# Side-chain substitutions in a nanobody directed at Entamoeba Prp3

The target was an Entamoeba protein containing the C-terminal domain of the small nuclear ribonucleoprotein Prp3, and the sequence used may represent only one domain.

Target sequence: MARKEMELRRQEHERENHERMKTPSEKKRIKKEKNDKIIESQGIFMVGFKFTSIDEKMINKCRHKSKELFMKGVILYTDYKGLIIVEGTQKSIIKFERMITKENQKIGENKFIKLWEGKRQRFSFNSLTSERYVEEKSVIEILQLKQLEFLWKIS

Starting nanobody: DVQLVESGGGLVQPGGSLRLSCAASGFTFSDYIMSWFRQAPGKEREFIGAISPDGGDTYYAVSEKGRFTISRDNSKNTLYLQMNSLRPEDTAVYYCAALEPGSGLSEIDDIDYWGQGTLVTVSS

The predicted pose of the binder on its target:
């Protein structure tokens, strides 16, 4: 009884010390694992934002934020219309929305407008990419492969 | 003959609830994305929500703020919209719509099929 209790206490102390010494890479891997378990249990949330124009600085912010939050998605745009689509946990979606809100505040206008939210059984996209097209037909064809073209048509 | 027939509209007080139904016939209901739209007087038609053919994926316009729930029963060829916490600005004609998923090379700008609409009035 006493020996077993002392051993459990010692093991707990050693585990706590190990946690403190974890590298940034190990901490990120653990967060990724937690994120993946949440996806498995709660499903995938999706959100779409429309815009008329986007610059490289904003594209990079979206790419970096999605990587930080373990999100997937796509930015599809023409010279006059575009969509940011991201997928992840509900918490990741909320944090991504906060970044969008902050960017709109810096610009002083609602340049990136949230249009819709979705809940999915499977991811539609991979790591966030951005793709510019001349014609809307090309964007629609990309989305048709995912059965998401209706979300572009309603935007 | 394709038909989409909405029902369940009516007069309801602010804060109330209402459930709309859309009965479908004349096409393979389970192959289609189903959706709800509404049109208030003097305004353009507005997207409310959509649901995948198997019912597993759902999408909602931001304006609803979680007050509406879309569902379907493929065994009854019926689409549903549960509306809670209704407000005067929800007053509109509500339309059921069917969309062909992944039509491939053909560009289709419009909904494939529309219902006739059911009127919802939210008034004290």

The site on the target combined a strand, K114 to R120, and the loop residue Q121 with a largely helical stretch from E136 to I154. Binder residues 57 to 62, in CDR2 and the adjoining framework, ran along the strand, while I33, F47, A50 and part of CDR3 faced the helical stretch. Both chains are numbered sequentially, without an antibody numbering scheme. All structures and outcomes described here were predicted by computation, and binding was never measured.

## CDR2 and the target strand

The first candidate combined D to Y at position 57, Y to V at position 59 and D to Q at position 109. Binder D57 had rested against target R120, forming a salt bridge with it and a hydrogen bond to the Q121 backbone. Y59 had hydrogen-bonded to R120 and packed against G118, R120, L148, F150 and L151, whereas D109 had no stable partner. The candidate came out far behind the starting design in the prediction. It could not be placed reliably on the target, plausibly because both polar links to R120 were gone, although the substitutions could not be judged separately.

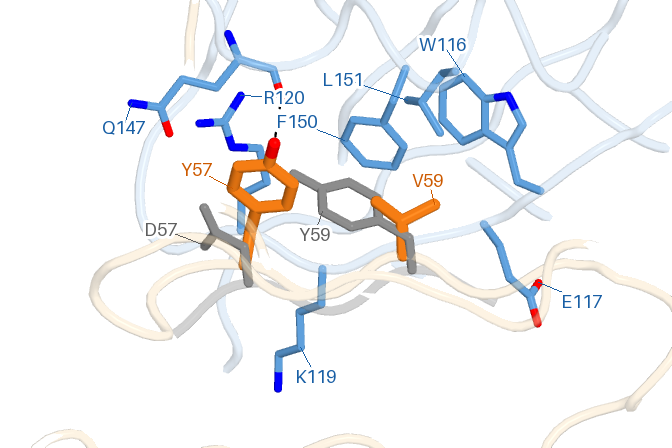
Y to V at position 59 and D to Y at position 57 near target R120, F150 and L151, with old side chains gray, new ones orange and target residues blue. In every panel, a dashed line is a polar contact in that particular model; the text goes by what most predictions agree on, which may be fewer bonds.

The next candidate carried only D to V at position 57, replacing the salt-bridge partner of target R120. The modelled interface deteriorated sharply, and no dependable binding mode emerged. Valine has neither a charge nor a hydrogen-bonding side chain, which suggests that the carboxylate helped to fix CDR2 on the strand.

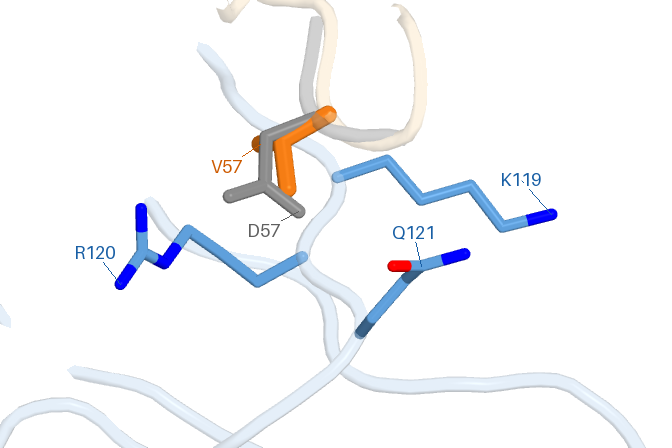
D to V at position 57, superimposed on the earlier pose, with target K119, R120 and Q121.

D to Q at position 57 was then joined by Y to L at position 59 and G to N at position 102. The first two residues had flanked target R120, and the G102 backbone had hydrogen-bonded to E149. This candidate also fell far behind in the prediction, leaving the starting design as the current lead. Its placement was too uncertain for contacts to be read. Neutral glutamine cannot form the salt bridge, but the other substitutions may have contributed too.

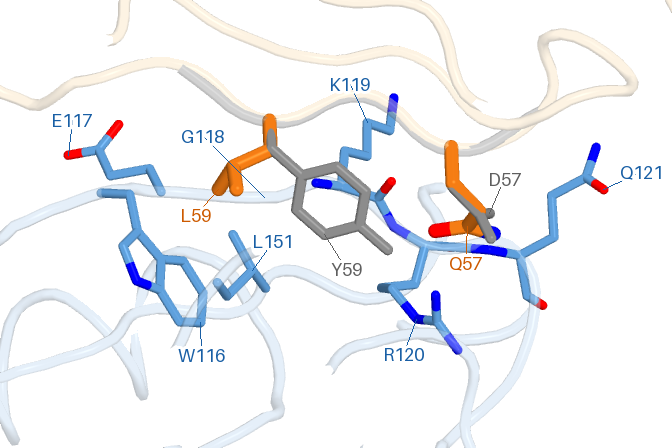
Y to L at position 59 and D to Q at position 57, superimposed on the earlier pose, with target W116 to Q121 and L151.

## CDR3 near K153, and the CDR2 loop

In CDR3, L to G at position 105 removed a side chain that had no consistent contact with the target. The modelled interface improved, and the candidate became the current lead. The G105 backbone now hydrogen-bonded to target K153. Glycine allows backbone angles that are unfavorable for leucine, and it probably let the loop turn toward the lysine.

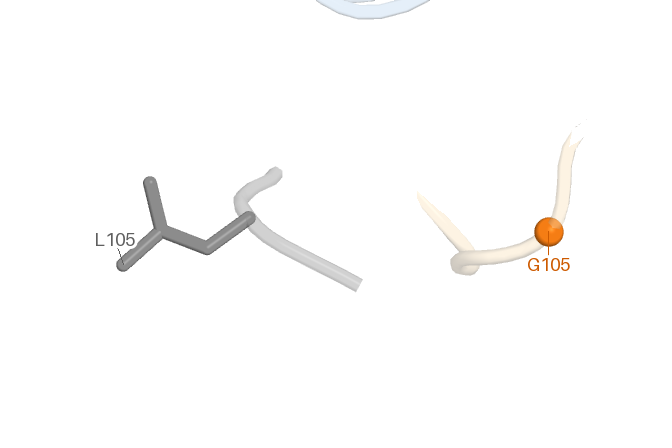
L to G at position 105, with the earlier binder superimposed on the new pose and no target residue near enough to be drawn.

E to T at position 107 altered a residue that had only grazed target K153. This candidate came out ahead in the prediction and was carried forward, with G105, as the current lead. T107 was just as peripheral, but binder I33 and P53 now met Q147, and F47 met F150. Local contacts did not explain the gain, which may have come from a shift in how the whole nanobody sat.

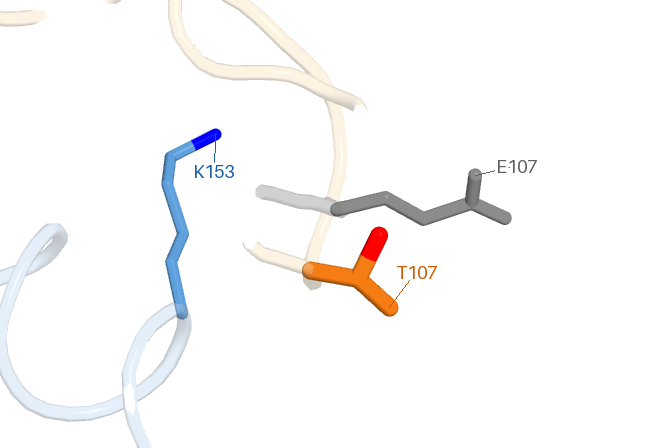
E to T at position 107 beside target K153.

The following candidate carried P to S at position 53, D to W at position 57 and G to Y at position 105. P53 had touched target Q147, D57 had engaged R120 and Q121, and G105 had bonded to K153. The prediction put it far behind the current lead, with no trustworthy docked arrangement. Loss of the aspartate was a plausible cause, given the earlier valine result, though effects of the serine and tyrosine could not be excluded.

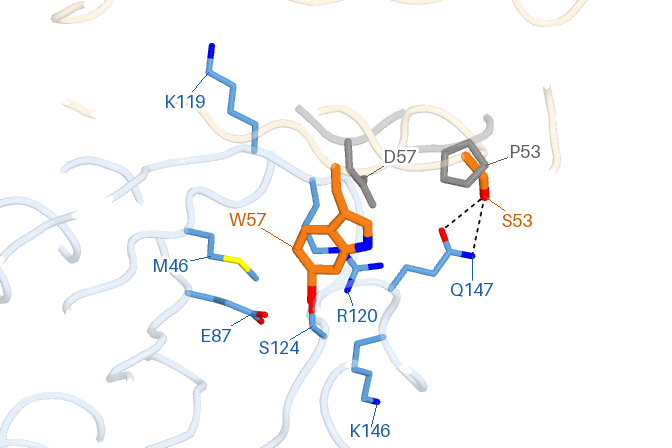
D to W at position 57 and P to S at position 53, with target residues including K119, R120 and Q147.

E to G at position 100, G to D at position 102 and G to L at position 105 were made together. E100 had lightly touched target E149, while the glycine backbones had bonded to E149 and K153, respectively. The modelled interface deteriorated. Both bonds disappeared: D102 merely brushed Q144, and L105 brushed I140, Q144 and K153. G100 had no lasting contact, and some packing on W116, Q147 and F150 was lost elsewhere. Replacing the glycines may have restricted the loop, and an aspartate near E149 could have added repulsion.

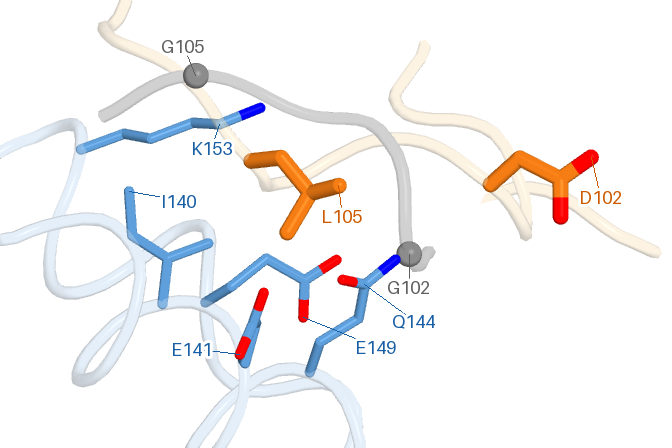
G to L at position 105 and G to D at position 102, with target I140, Q144, E149 and K153.

Another candidate combined S to F at position 103, G to M at position 104 and T to N at position 107. S103 had skimmed target Q144 and E149, G104 had made a backbone hydrogen bond to K153, and T107 had grazed that lysine. It came out behind in the prediction. The backbones of F103 and G102 now bonded to Q144, M104 lay against the same residue, and N107 stayed marginal. The loop seemed to have moved toward Q144 at the expense of the G104 bond and of packing on Q147 and F150.

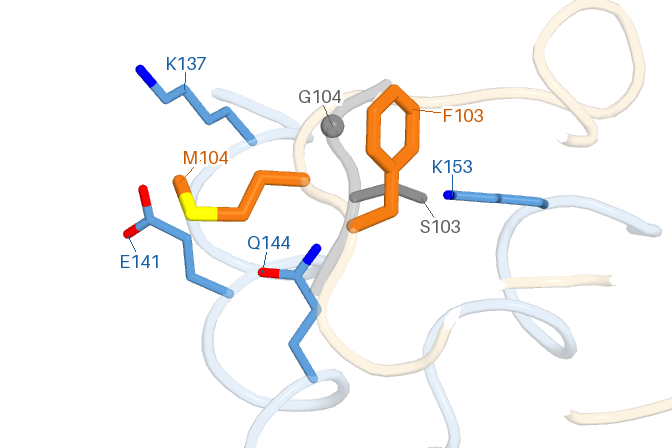
G to M at position 104 and S to F at position 103, with target K137, E141, Q144 and K153.

## The strand edge

In CDR2, G to L at position 56 accompanied T to W at position 58 and Y to T at position 59. G56 had lain at the fringe of target K119 and Q121, and T58 had paired with the K119 backbone. Y59 had bonded to R120 and reached from W116 to L148 and L151. The modelled interface deteriorated greatly. L56 nevertheless packed against Q121 and bonded to it through the backbone, and W58 kept the backbone pairing while covering F45, G118 and K119. T59 retained only W116 and L151. Added contacts along the edge apparently could not make up for the missing aromatic ring, although that substitution was not isolated.

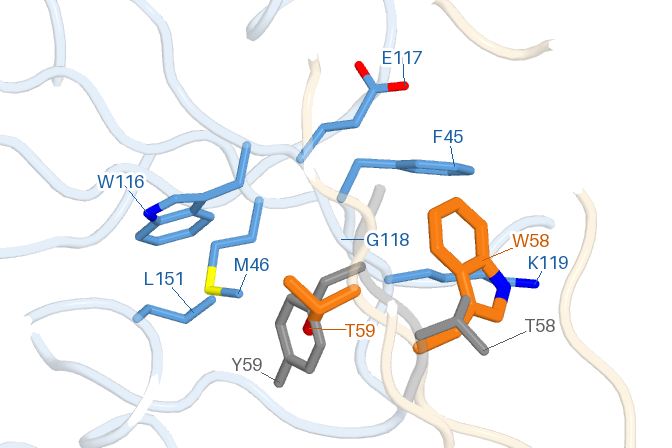
Y to T at position 59 and T to W at position 58, with target F45, M46, W116 to K119 and L151.

## CDR3 along the helical surface

S to L at position 106, T to E at position 107 and I to G at position 108 changed consecutive residues. S106 had hydrogen-bonded to target E136 and lain against E136 and I140, and T107 had grazed K153. I108 had paired with the K153 backbone and packed against I154. The candidate fell behind the current lead in the prediction. L106 contacted K137 instead, and neither E107 nor G108 held the target consistently. Losing the hydrophobic side chain at 108 probably loosened this segment, and the glutamate reversed an earlier favorable substitution.

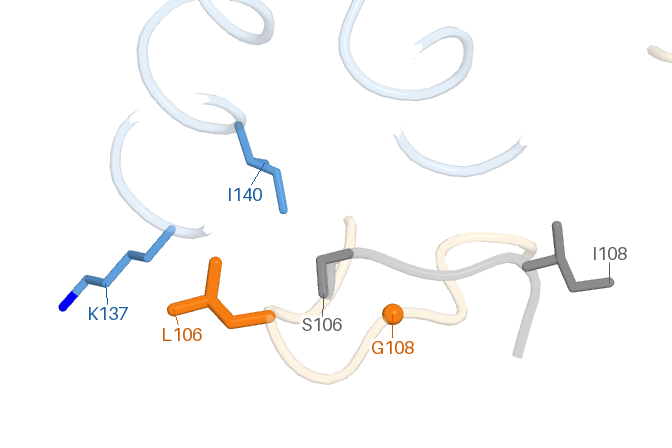
S to L at position 106 and I to G at position 108 near target K137 and I140, with the earlier binder superimposed on the new pose.

D to E at position 110 lengthened an acidic side chain that had scarcely reached target K153. The result was a deterioration of the modelled interface. E110 remained peripheral, but binder L99 lost its packing against F150 and K153, and P53 left Q147. Since the charge was unchanged, the extra length may have disturbed the loop, though the residue's own contacts offered no explanation.

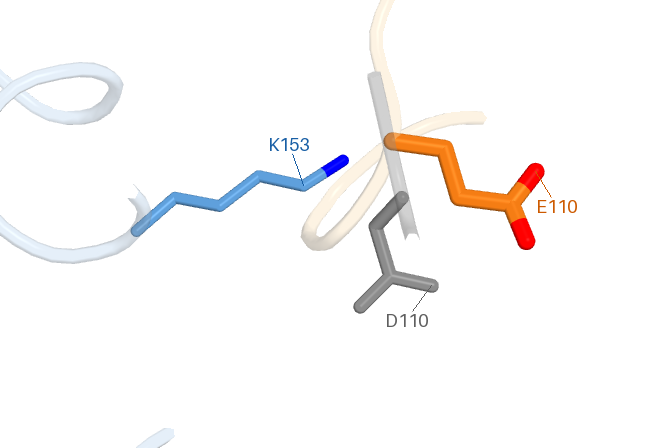
D to E at position 110 beside target K153.

Next came P to S at position 101, G to T at position 102 and T to I at position 107. P101 had rested on target Q147, G102 had bonded to E149, and T107 had grazed K153. In the prediction, this combination came out behind. S101 only brushed E149, yet T102 hydrogen-bonded to Q144 and K153, I107 packed against F150, K153 and I154, and D110 gained a salt bridge to K153. Meanwhile, binder I33, F37 and F47 lost contacts with Q147, I154 and F150, respectively. The new CDR3 contacts may thus have displaced the body of the nanobody.

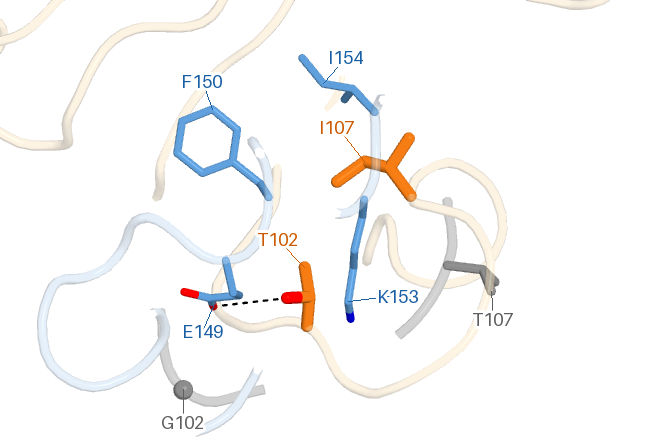
G to T at position 102 and T to I at position 107 near target E149, F150, K153 and I154, with the earlier binder superimposed on the new pose.

E to Y at position 100 was combined with S to T at position 106 and I to L at position 111. E100 had lightly touched target E149, S106 had engaged E136 and I140, and I111 had lacked a regular partner. The modelled interface improved, and all three substitutions passed into the current lead. Y100 still only brushed E149, T106 kept the packing without the hydrogen bond, and L111 just reached K153. Binder L99 exchanged contact with K153 for E149, while F47 left F150 and P53 left Q147. Removing a negative charge near E149 may have helped, but no single substitution could be credited.

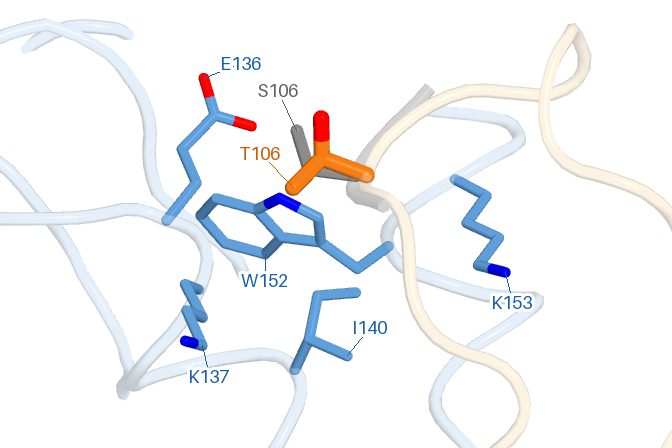
S to T at position 106, with target E136, K137, I140, W152 and K153.

## The hydrophobic contacts and their rim

Y to F at position 59 removed the hydroxyl from the ring that lay between strand and helix and hydrogen-bonded to target R120. The candidate came out about level in the prediction, so the current lead kept tyrosine. F59 lost the bond but preserved the packing and also reached M46. The ring therefore appeared to matter more than its hydroxyl.

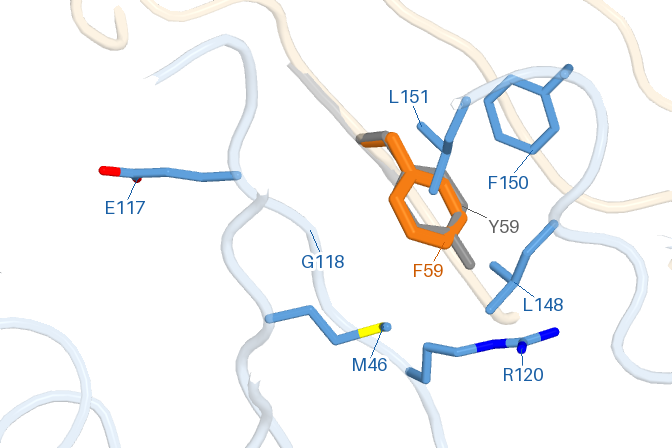
Y to F at position 59 among target M46, G118, R120, L148, F150 and L151.

I to V at position 108 shortened a side chain that had packed against target I154. The modelled interface was essentially as good as before, and the substitution was not retained. V108 still reached I154, and binder P53 regained Q147, suggesting that the smaller branched side chain was sufficient.

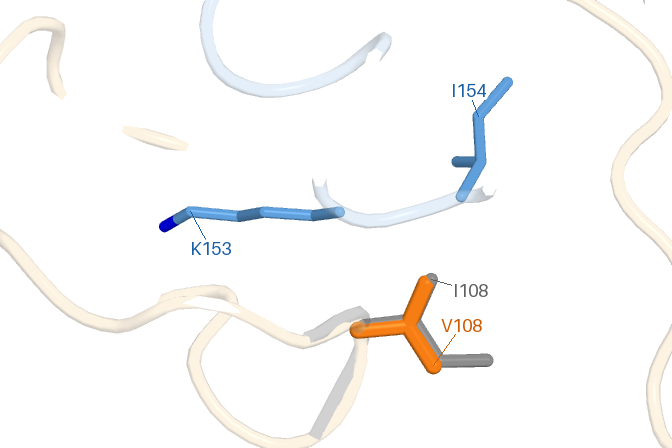
I to V at position 108, with target K153 and I154.

G to E at position 56 added an acidic side chain where glycine had skirted target K119 and Q121. The prediction placed it neither clearly ahead nor behind, and the current lead stood. E56 lay against Q121 without forming a salt bridge to K119, and such a contact at the rim probably contributed little.

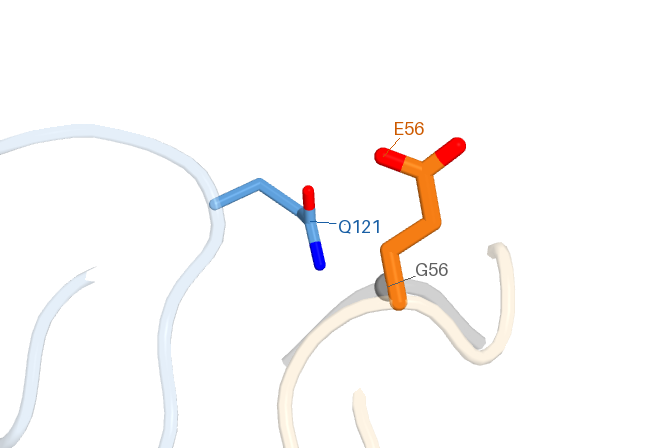
G to E at position 56 beside target Q121.

## The interface as a whole

The best design carried E to Y at position 100, L to G at position 105, S to T at position 106, E to T at position 107 and I to L at position 111, all in CDR3. It came out far ahead of the starting design in the prediction, and its interface was modelled with confidence.

Its sequence: DVQLVESGGGLVQPGGSLRLSCAASGFTFSDYIMSWFRQAPGKEREFIGAISPDGGDTYYAVSEKGRFTISRDNSKNTLYLQMNSLRPEDTAVYYCAALYPGSGGTTIDDLDYWGQGTLVTVSS

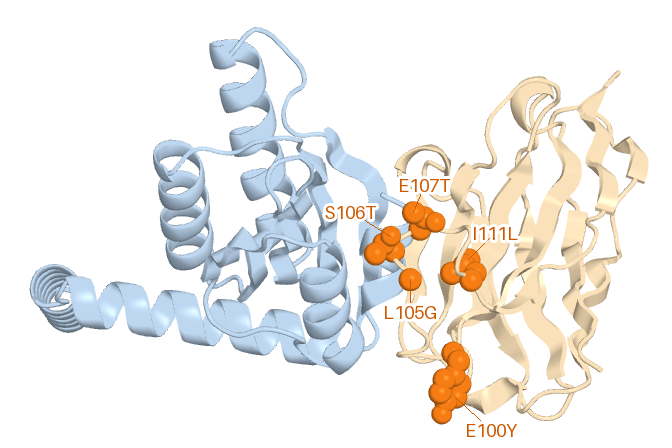
The whole final complex, with the target pale blue, the binder pale orange and side chains that differ from the start shown as orange spheres.

Along the target strand, the predictions favored aspartate at binder position 57 to pair with R120, and an aromatic ring at 59, either tyrosine or phenylalanine, to bridge strand and helix. Binder T58, Y60 and V62 supported these through backbone hydrogen bonds to K119, E117 and L115. On the helix, target F150 was covered by binder I33, A50, Y59 and L99, and I154 by F37, F47 and either isoleucine or valine at 108.

In CDR3, the predictions favored glycines at 102, 104 and 105, which probably let the backbone approach target E149 and K153. They also favored a small residue at 106 against E136 and I140, threonine over glutamate at 107, and aspartate over glutamate at 110. They argued against replacing D57, removing the ring at 59, filling the CDR3 glycine positions with larger side chains, or gaining contacts at the cost of existing packing, although several of these preferences rested on combined substitutions.